Client: The target is a PemK/MazF family toxin: MRKGEVWVYYDRDSQKLRPAVVVGNKLLETDNDVVIAKLTSHEPRNEYDIKLEKWKEYGLRNESTVRCSKLFTLKEHELRFYVAQIDEEMTEKIKQTITRYILD

My starting design is a 92-residue minibinder: GKEKEKIAKELIKEVKEMPGLNEDVKKFLEIAEKNAKKALNLLELYAQYANDGKPPESEEEQLEIVRKILSGEIPMPPSARKAMERELEELQ

Predicted complex (target, then binder):
């Protein structure tokens, strides 16, 4: 798995399959942990939300916003299937926004 | 099991006989036919995602969505299709 990949996972809060962006994938010696940022269909609401203008090209079913402040750790096997890779420029923007969120 | 593999093979064969399939769809169907049960399992997850993330109301509706994905009526992004093709061609 690489940063910027979009995968579908089971979201317990909404009780359905939803897409997410992989943002953390450094291997721990003992674990296959990944960190995801949630995707939502609403418009950006704060400076840590990034709208994915190319959502349709990525194969997402709805307009999608990356919530860079909504970070969750999953096991790698909880990611059910791959959807797409977000382009490098957008992936870098997401990483920088997460970093800013954590530092602020 | 054995019943799901039969269903999967019959569905893929049915779709392969449809007119107007594009070349990417035809290629995917050839790969899926060789590992039909696994292909159906993966496509059911995609079908659930395509159905607002929830299981369709019936098995009939689920198979109809899978049929549409196989035929290309419900498109898969090229990157997702290629990733699924790789998984179907490799042993776990």
């Amino acid at each position: 798995m690489r940063k910027g990949e979009v995968w579908v996972y089971y979201d317990r809060d909404s009780q359905k399959l939803r897409p997410a962006v992989v943002v953390g994938n450094k291997l721990l010696e003992t674990d296959n942990d990944v960190v995801i940022a949630k995707l939502t269909s609403h418009e950006p609401r704060n400076e840590y939300d990034i709208k994915l203008e190319k959502w349709k090209e990525y194969g997402l079913r709805n307009e999608s916003t990356v919530r860079c402040s909504k970070l969750f750790t999953l096991k790698e096997h909880e990611l059910r299937f791959y959807v797409a890779q977000i382009d490098e420029e957008m992936t870098e923007k997401i990483k920088q926004t997460i970093t800013r969120y954590i530092l602020d | 099991g054995k019943e799901k593999e039969k269903i999967a093979k019959e569905l893929i064969k049915e779709v392969k006989e449809m007119p107007g399939l594009n070349e990417d769809v035809k290629k995917f169907l050839e790969i899926a036919e060789k590992n039909a049960k696994k292909a159906l399992n993966l496509l059911e997850l995609y079908a659930q995602y395509a159905n607002d993330g929830k299981p369709p109301e019936s098995e009939e509706e689920q198979l109809e969505i899978v049929r549409k994905i196989l035929s290309g009526e419900i498109p898969m992004p090229p990157s997702a299709r290629k990733a699924m093709e790789r998984e179907l061609e490799e042993l776990q």

How does it sit?

Consultant: The structures and binding effects here are all computed, with no experimental measurements behind them. On binder helix 3, L45, Y46 and Y49 gather around target F81. Y49 also reaches target V8 and R61, Q48 rests on target L17, and the A50 backbone hydrogen-bonds to target R61.

In the following loop, D52 forms a salt bridge with target K16, K54 lies against that lysine, and G53 shares a backbone hydrogen bond with target L17. Further along, loop residue P77 meets target G59. On helix 5, S79 and A80 hydrogen-bond to the backbone of target V83, while A83 touches target Y82.

Client: With that as the baseline, what does L45A do?

Consultant: The mutant is far inferior by the score. Leucine lies against target F81, and with alanine there is no reliable placement of the binder. Losing nonpolar bulk beside that ring may be more than this design can absorb.

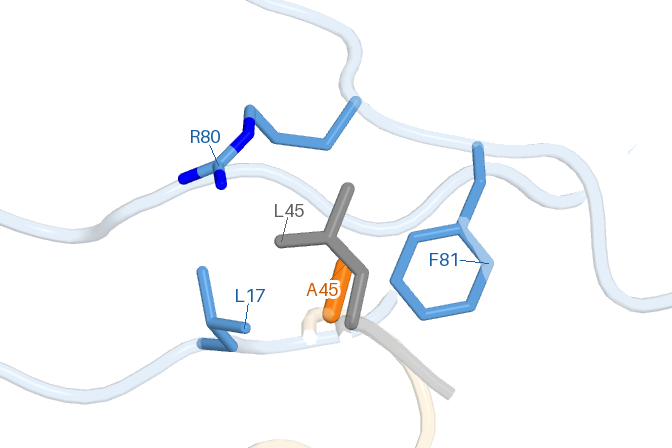
L45A is shown with the old side chain gray, the new one orange, and target L17, R80 and F81 blue. Dashes in these pictures mark polar contacts in a single prediction; only those that persist from model to model count as bonds in the text.

Client: What about D52L, in the loop?

Consultant: By the score, it is much inferior. Uncharged leucine cannot replace aspartate's salt bridge with target K16, which may be why the modelled complex becomes uncertain.

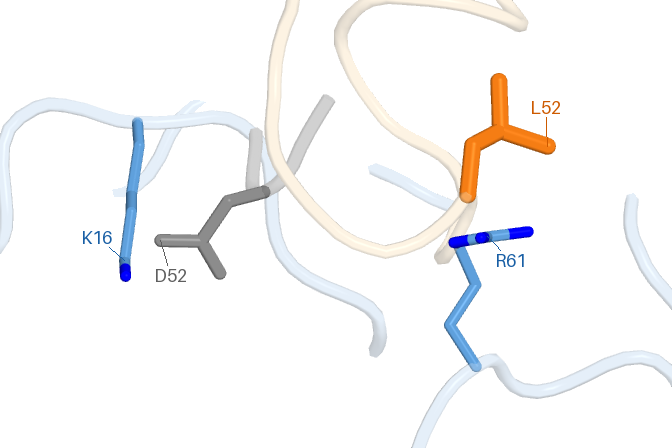
D52L is laid onto the earlier pose beside target K16 and R61.

Client: And G53S, P77L and A80M together?

Consultant: That mutant is far inferior and has no dependable pose. The original residues contact target L17, G59 and V83, respectively. Glycine and proline both shape loop backbones, but no single swap can be blamed.

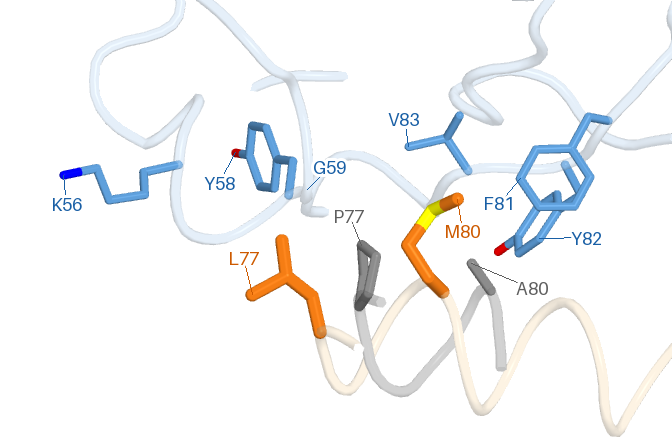
A80M and P77L appear near target G59, F81 and V83.

Client: How do L45R, Q48T and P77I fare?

Consultant: They are inferior by a wide margin. The swaps alter residues resting on target F81, L17 and G59, and the resulting pose is too uncertain to show what replaces those contacts.

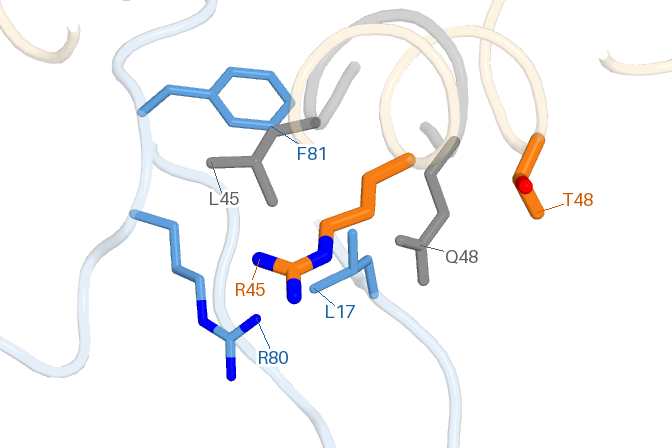
L45R and Q48T are shown with target L17, R80 and F81.

Client: What happens with A50L, on helix 3?

Consultant: It is superior by the score and becomes the baseline. Alanine's backbone hydrogen-bonds to target R61, whereas leucine only grazes that residue, so the contacts don't explain the gain.

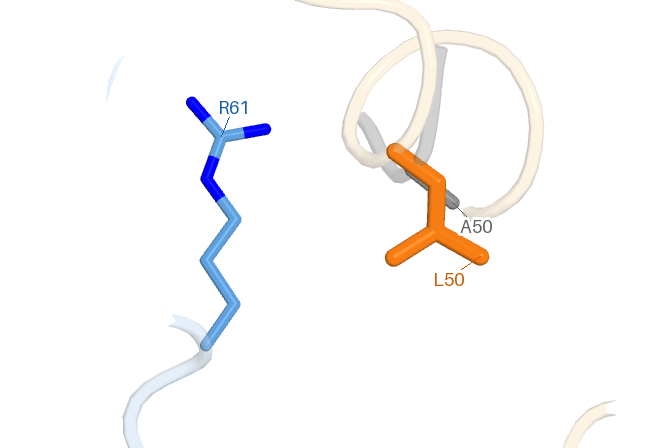
A50L appears beside target R61.

Client: Suppose we combine Q48F, L50Q and A80S?

Consultant: The combination is inferior. F48 keeps the contact with target L17, and Q50 brushes target R61 as leucine does. S80 trades packing against target V83 for a hydrogen bond to its backbone. Nonpolar contact may suit that spot better, though the swaps aren't separated.

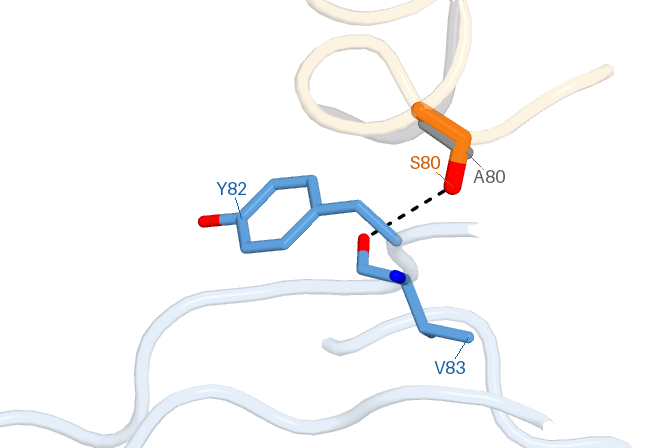
A80S is shown with target Y82 and V83.

Client: What about D52Q, G53D and S79I?

Consultant: The mutant is about level by the score, so the baseline stays. The binder shifts: Q52 gives up the salt bridge with target K16 and bonds to the backbone of target L17, formerly G53's partner. D53 pairs with target K16 and R61. I79 rests on target E57, Y58 and A84, where serine makes only glancing contact.

Binder Y46 and Y49 gain contacts, while Q48, Y49 and K54 lose others. These changes may roughly cancel.

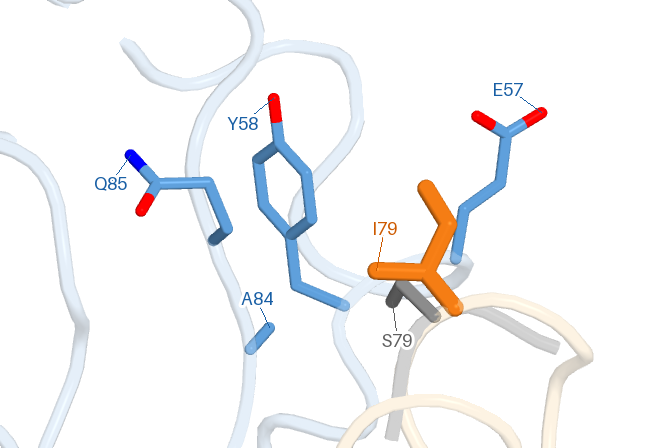
S79I appears near target E57, Y58 and A84, with the old binder laid onto the new pose.

Client: How does L45A do with L50 present?

Consultant: It is again far inferior. In this baseline L45 touches target R80 and F81, and shortening it leaves no trustworthy pose. L50 apparently doesn't replace that packing.

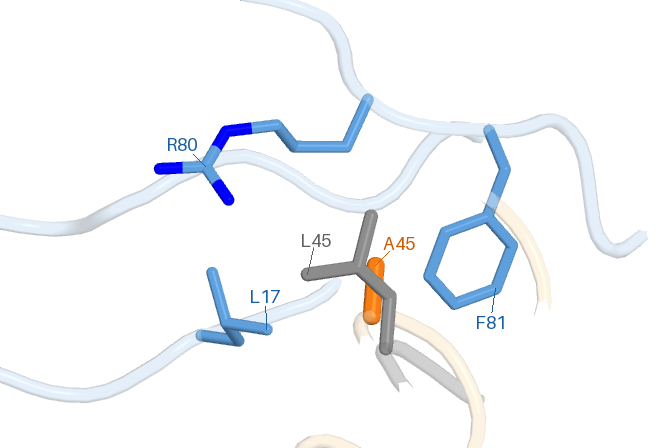
L45A is drawn beside target L17, R80 and F81.

Client: And L45E, Y49M and G53N?

Consultant: By the score they are greatly inferior, with the binder's position unresolved. Y49 normally spans target V8, P19, R61, F81 and V83, and methionine lacks its broad ring. The mutant also puts a charge at 45 and replaces the glycine bonded to target L17. Any of these could matter.

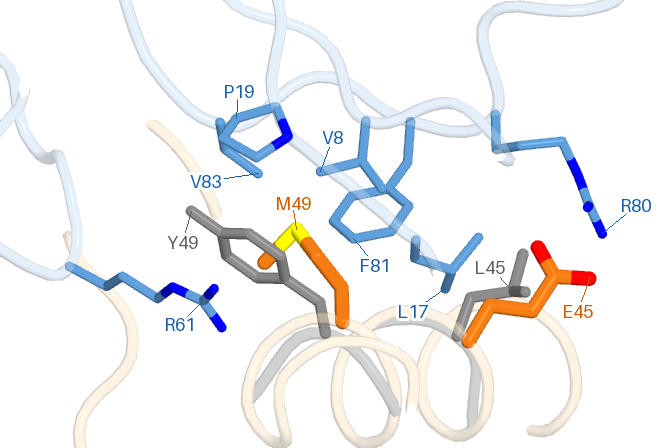
Y49M and L45E are laid onto the earlier pose near target V8, P19, R61 and F81.

Client: What does G1S do, at the binder's N-terminus?

Consultant: The score is essentially unchanged, and the swap isn't kept. Neither residue makes lasting contact with the target.

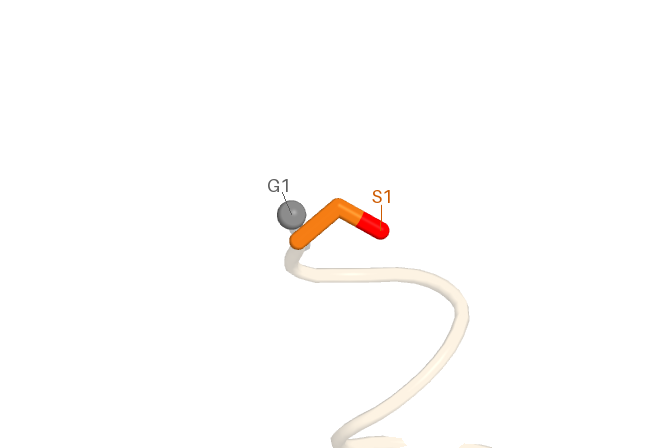
G1S is shown with no target residue close enough to draw.

Client: What about L45R alone?

Consultant: It is far inferior, without a reliable pose. Leucine's neighbors are target R80 and F81, so arginine plausibly brings like charges together while spoiling nonpolar packing.

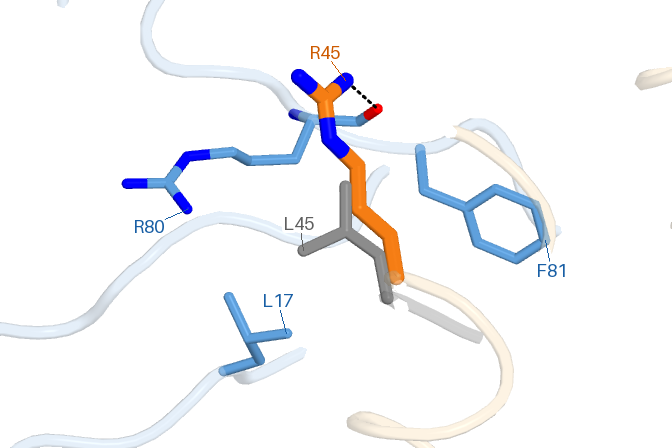
L45R appears with target L17, R80 and F81.

Client: How about K38E, L45A and A80I?

Consultant: This mutant is far superior by the score, and all three swaps enter the baseline. Position 38, on helix 3, has no steady target contact before or after. A45 still touches target F81, though it loses leucine's contact with target R80. I80 keeps alanine's contact with target V83 and also reaches target F81, as binder M84 now does.

Since L45A alone does badly, its companions make the difference. Helix 5 may supply the packing that position 45 gives up, but no mutant separates A80I from K38E.

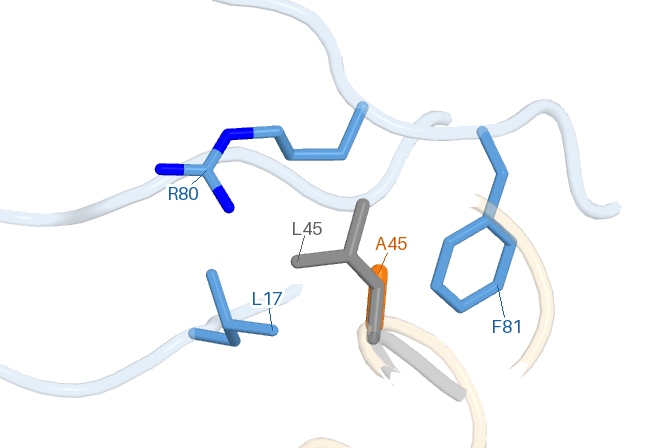
L45A is shown near target L17, R80 and F81.

Client: From there, what do A45P, Y49L and S79A do?

Consultant: They are much inferior, leaving no convincing pose. Proline may distort helix 3 where it meets target F81. Leucine lacks the tyrosine ring and the hydroxyl that bonds to target R61's backbone, and alanine cannot make serine's bond to target V83. Their separate costs are unknown.

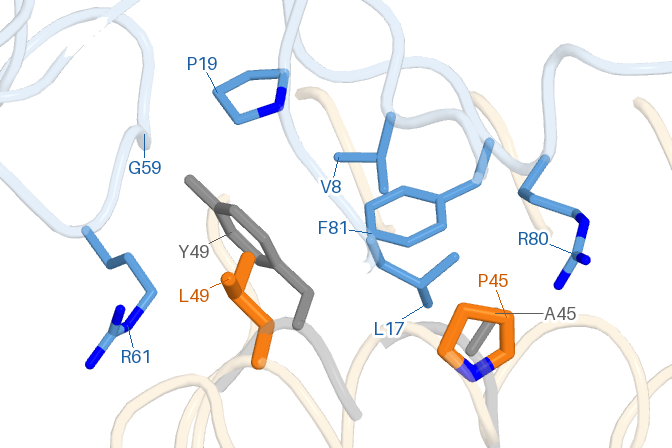
Y49L and A45P are laid onto the earlier pose near target V8, P19, R61 and F81.

Client: And A45N?

Consultant: It is far inferior by the score. Asparagine keeps the contact with target F81 and adds packing and a hydrogen bond with target R80, but binder M84 loses its hold on target F81. The new polar contact seems poor compensation for disturbing that nonpolar cluster.

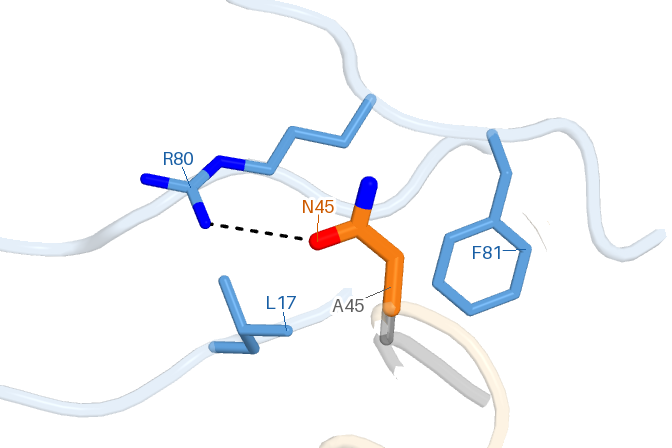
A45N appears beside target L17, R80 and F81.

Client: What happens with I80Q?

Consultant: The result is greatly inferior. Glutamine still touches target F81, but exchanges packing on target V83 for a hydrogen bond to target Y82's backbone. Binder D52, P77 and S79 also lose their links to target R61, G59 and V83, respectively. This suggests that hydrophobic isoleucine helps seat the wider interface.

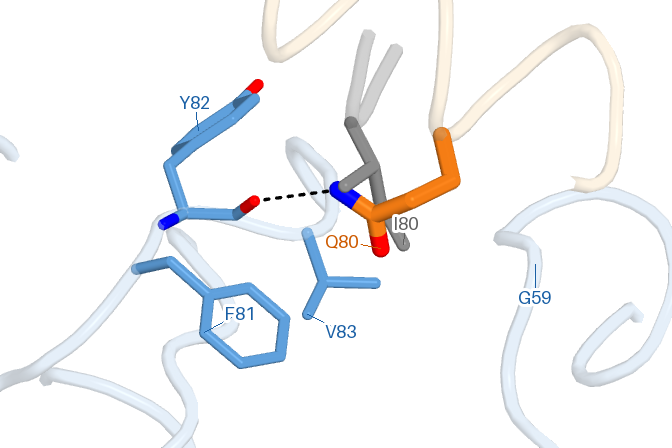
I80Q is shown with target G59, F81, Y82 and V83.

Client: How does G53F fare?

Consultant: By the score it is far inferior. Glycine's backbone bond to target L17 disappears, and phenylalanine finds no stable partner. Binder K54 and P77 also part from target K16 and G59. The loop probably cannot seat such a bulky ring.

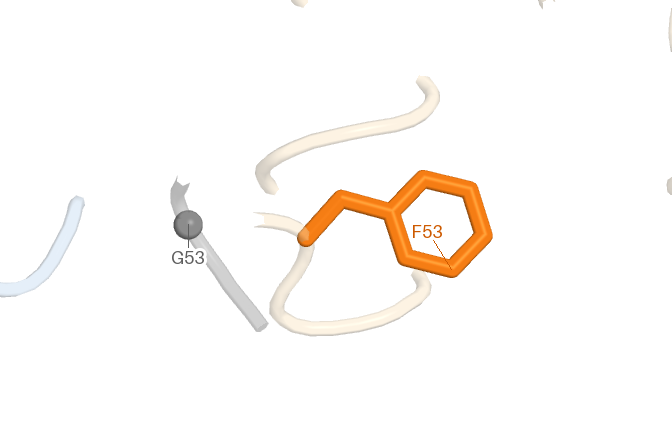
G53F is shown with the old binder laid onto the new pose and no target residue near enough to draw.

Client: What about A83G, on helix 5?

Consultant: That mutant is superior and becomes the baseline. Alanine rests on target Y82, which glycine hardly reaches, while binder S79 gains contact with target A84. Glycine usually destabilizes helices, but removing the methyl group may let this one settle more favorably.

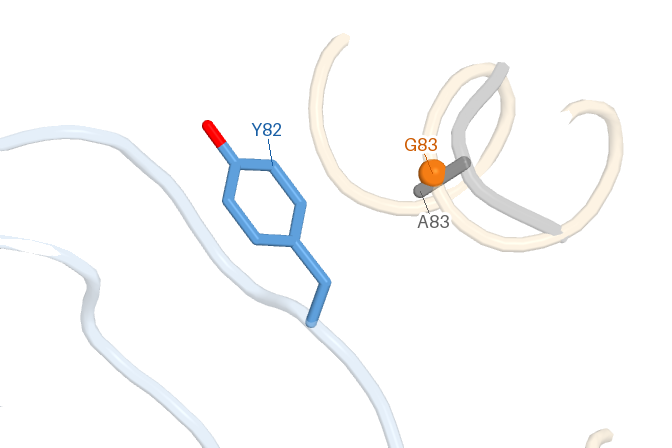
A83G appears beside target Y82.

Client: And E87N, on the same helix?

Consultant: It roughly ties by the score and isn't carried forward. The shorter asparagine loses glutamate's contact with target W7, while binder Y49 gains a backbone hydrogen bond to target R61. The tryptophan contact seems dispensable.

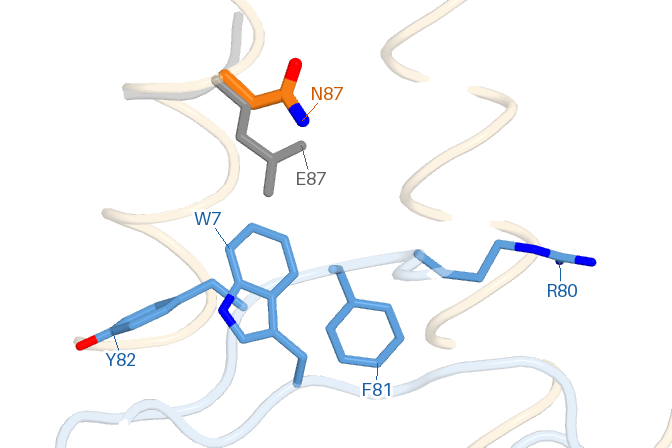
E87N is shown with target W7, R80, F81 and Y82.

Client: Which design is best overall?

Consultant: The one carrying K38E, L45A, A50L, A80I and A83G. It is far superior to the start by the score, and its interface is confidently predicted.

Its sequence is: GKEKEKIAKELIKEVKEMPGLNEDVKKFLEIAEKNAKEALNLLEAYAQYLNDGKPPESEEEQLEIVRKILSGEIPMPPSIRKGMERELEELQ

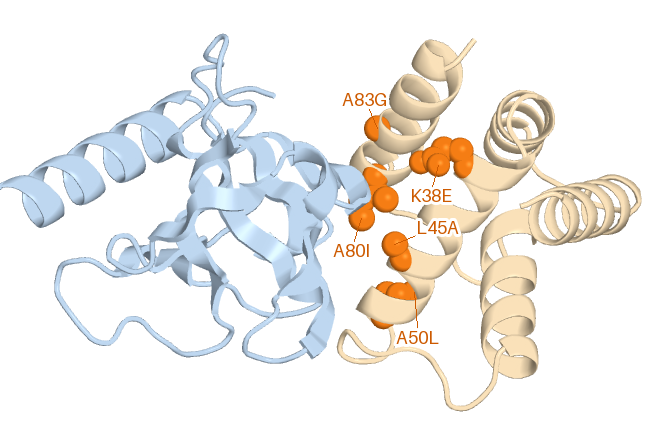
The whole final complex shows the target in pale blue and the binder in pale orange, with side chains that differ from the start as orange spheres.

Client: So what does this target want from a binder?

Consultant: The predictions favor a nonpolar cluster around target F81, built from binder A45, Y46, Y49, I80 and M84. Position 80 suits a hydrophobic side chain reaching both target F81 and V83. At 45, alanine is favored only alongside A80I and K38E; without them, leucine does much better. Tyrosine at 49 offers broad packing and a hydrogen bond to target R61, though it is never swapped alone.

Around that cluster, they favor an acidic loop residue near target K16 and R61, a backbone bond to target L17, and glycine over alanine at binder 83. D52 and G53 supply those loop contacts, although a shifted arrangement including Q52 and D53 does about as well.

The predicted things to avoid are arginine or asparagine at 45, glutamine at 80, a bulky ring at 53, and removing the charge at 52 without a replacement nearby. An extra hydrogen bond is not expected to repay lost packing around target F81 and V83.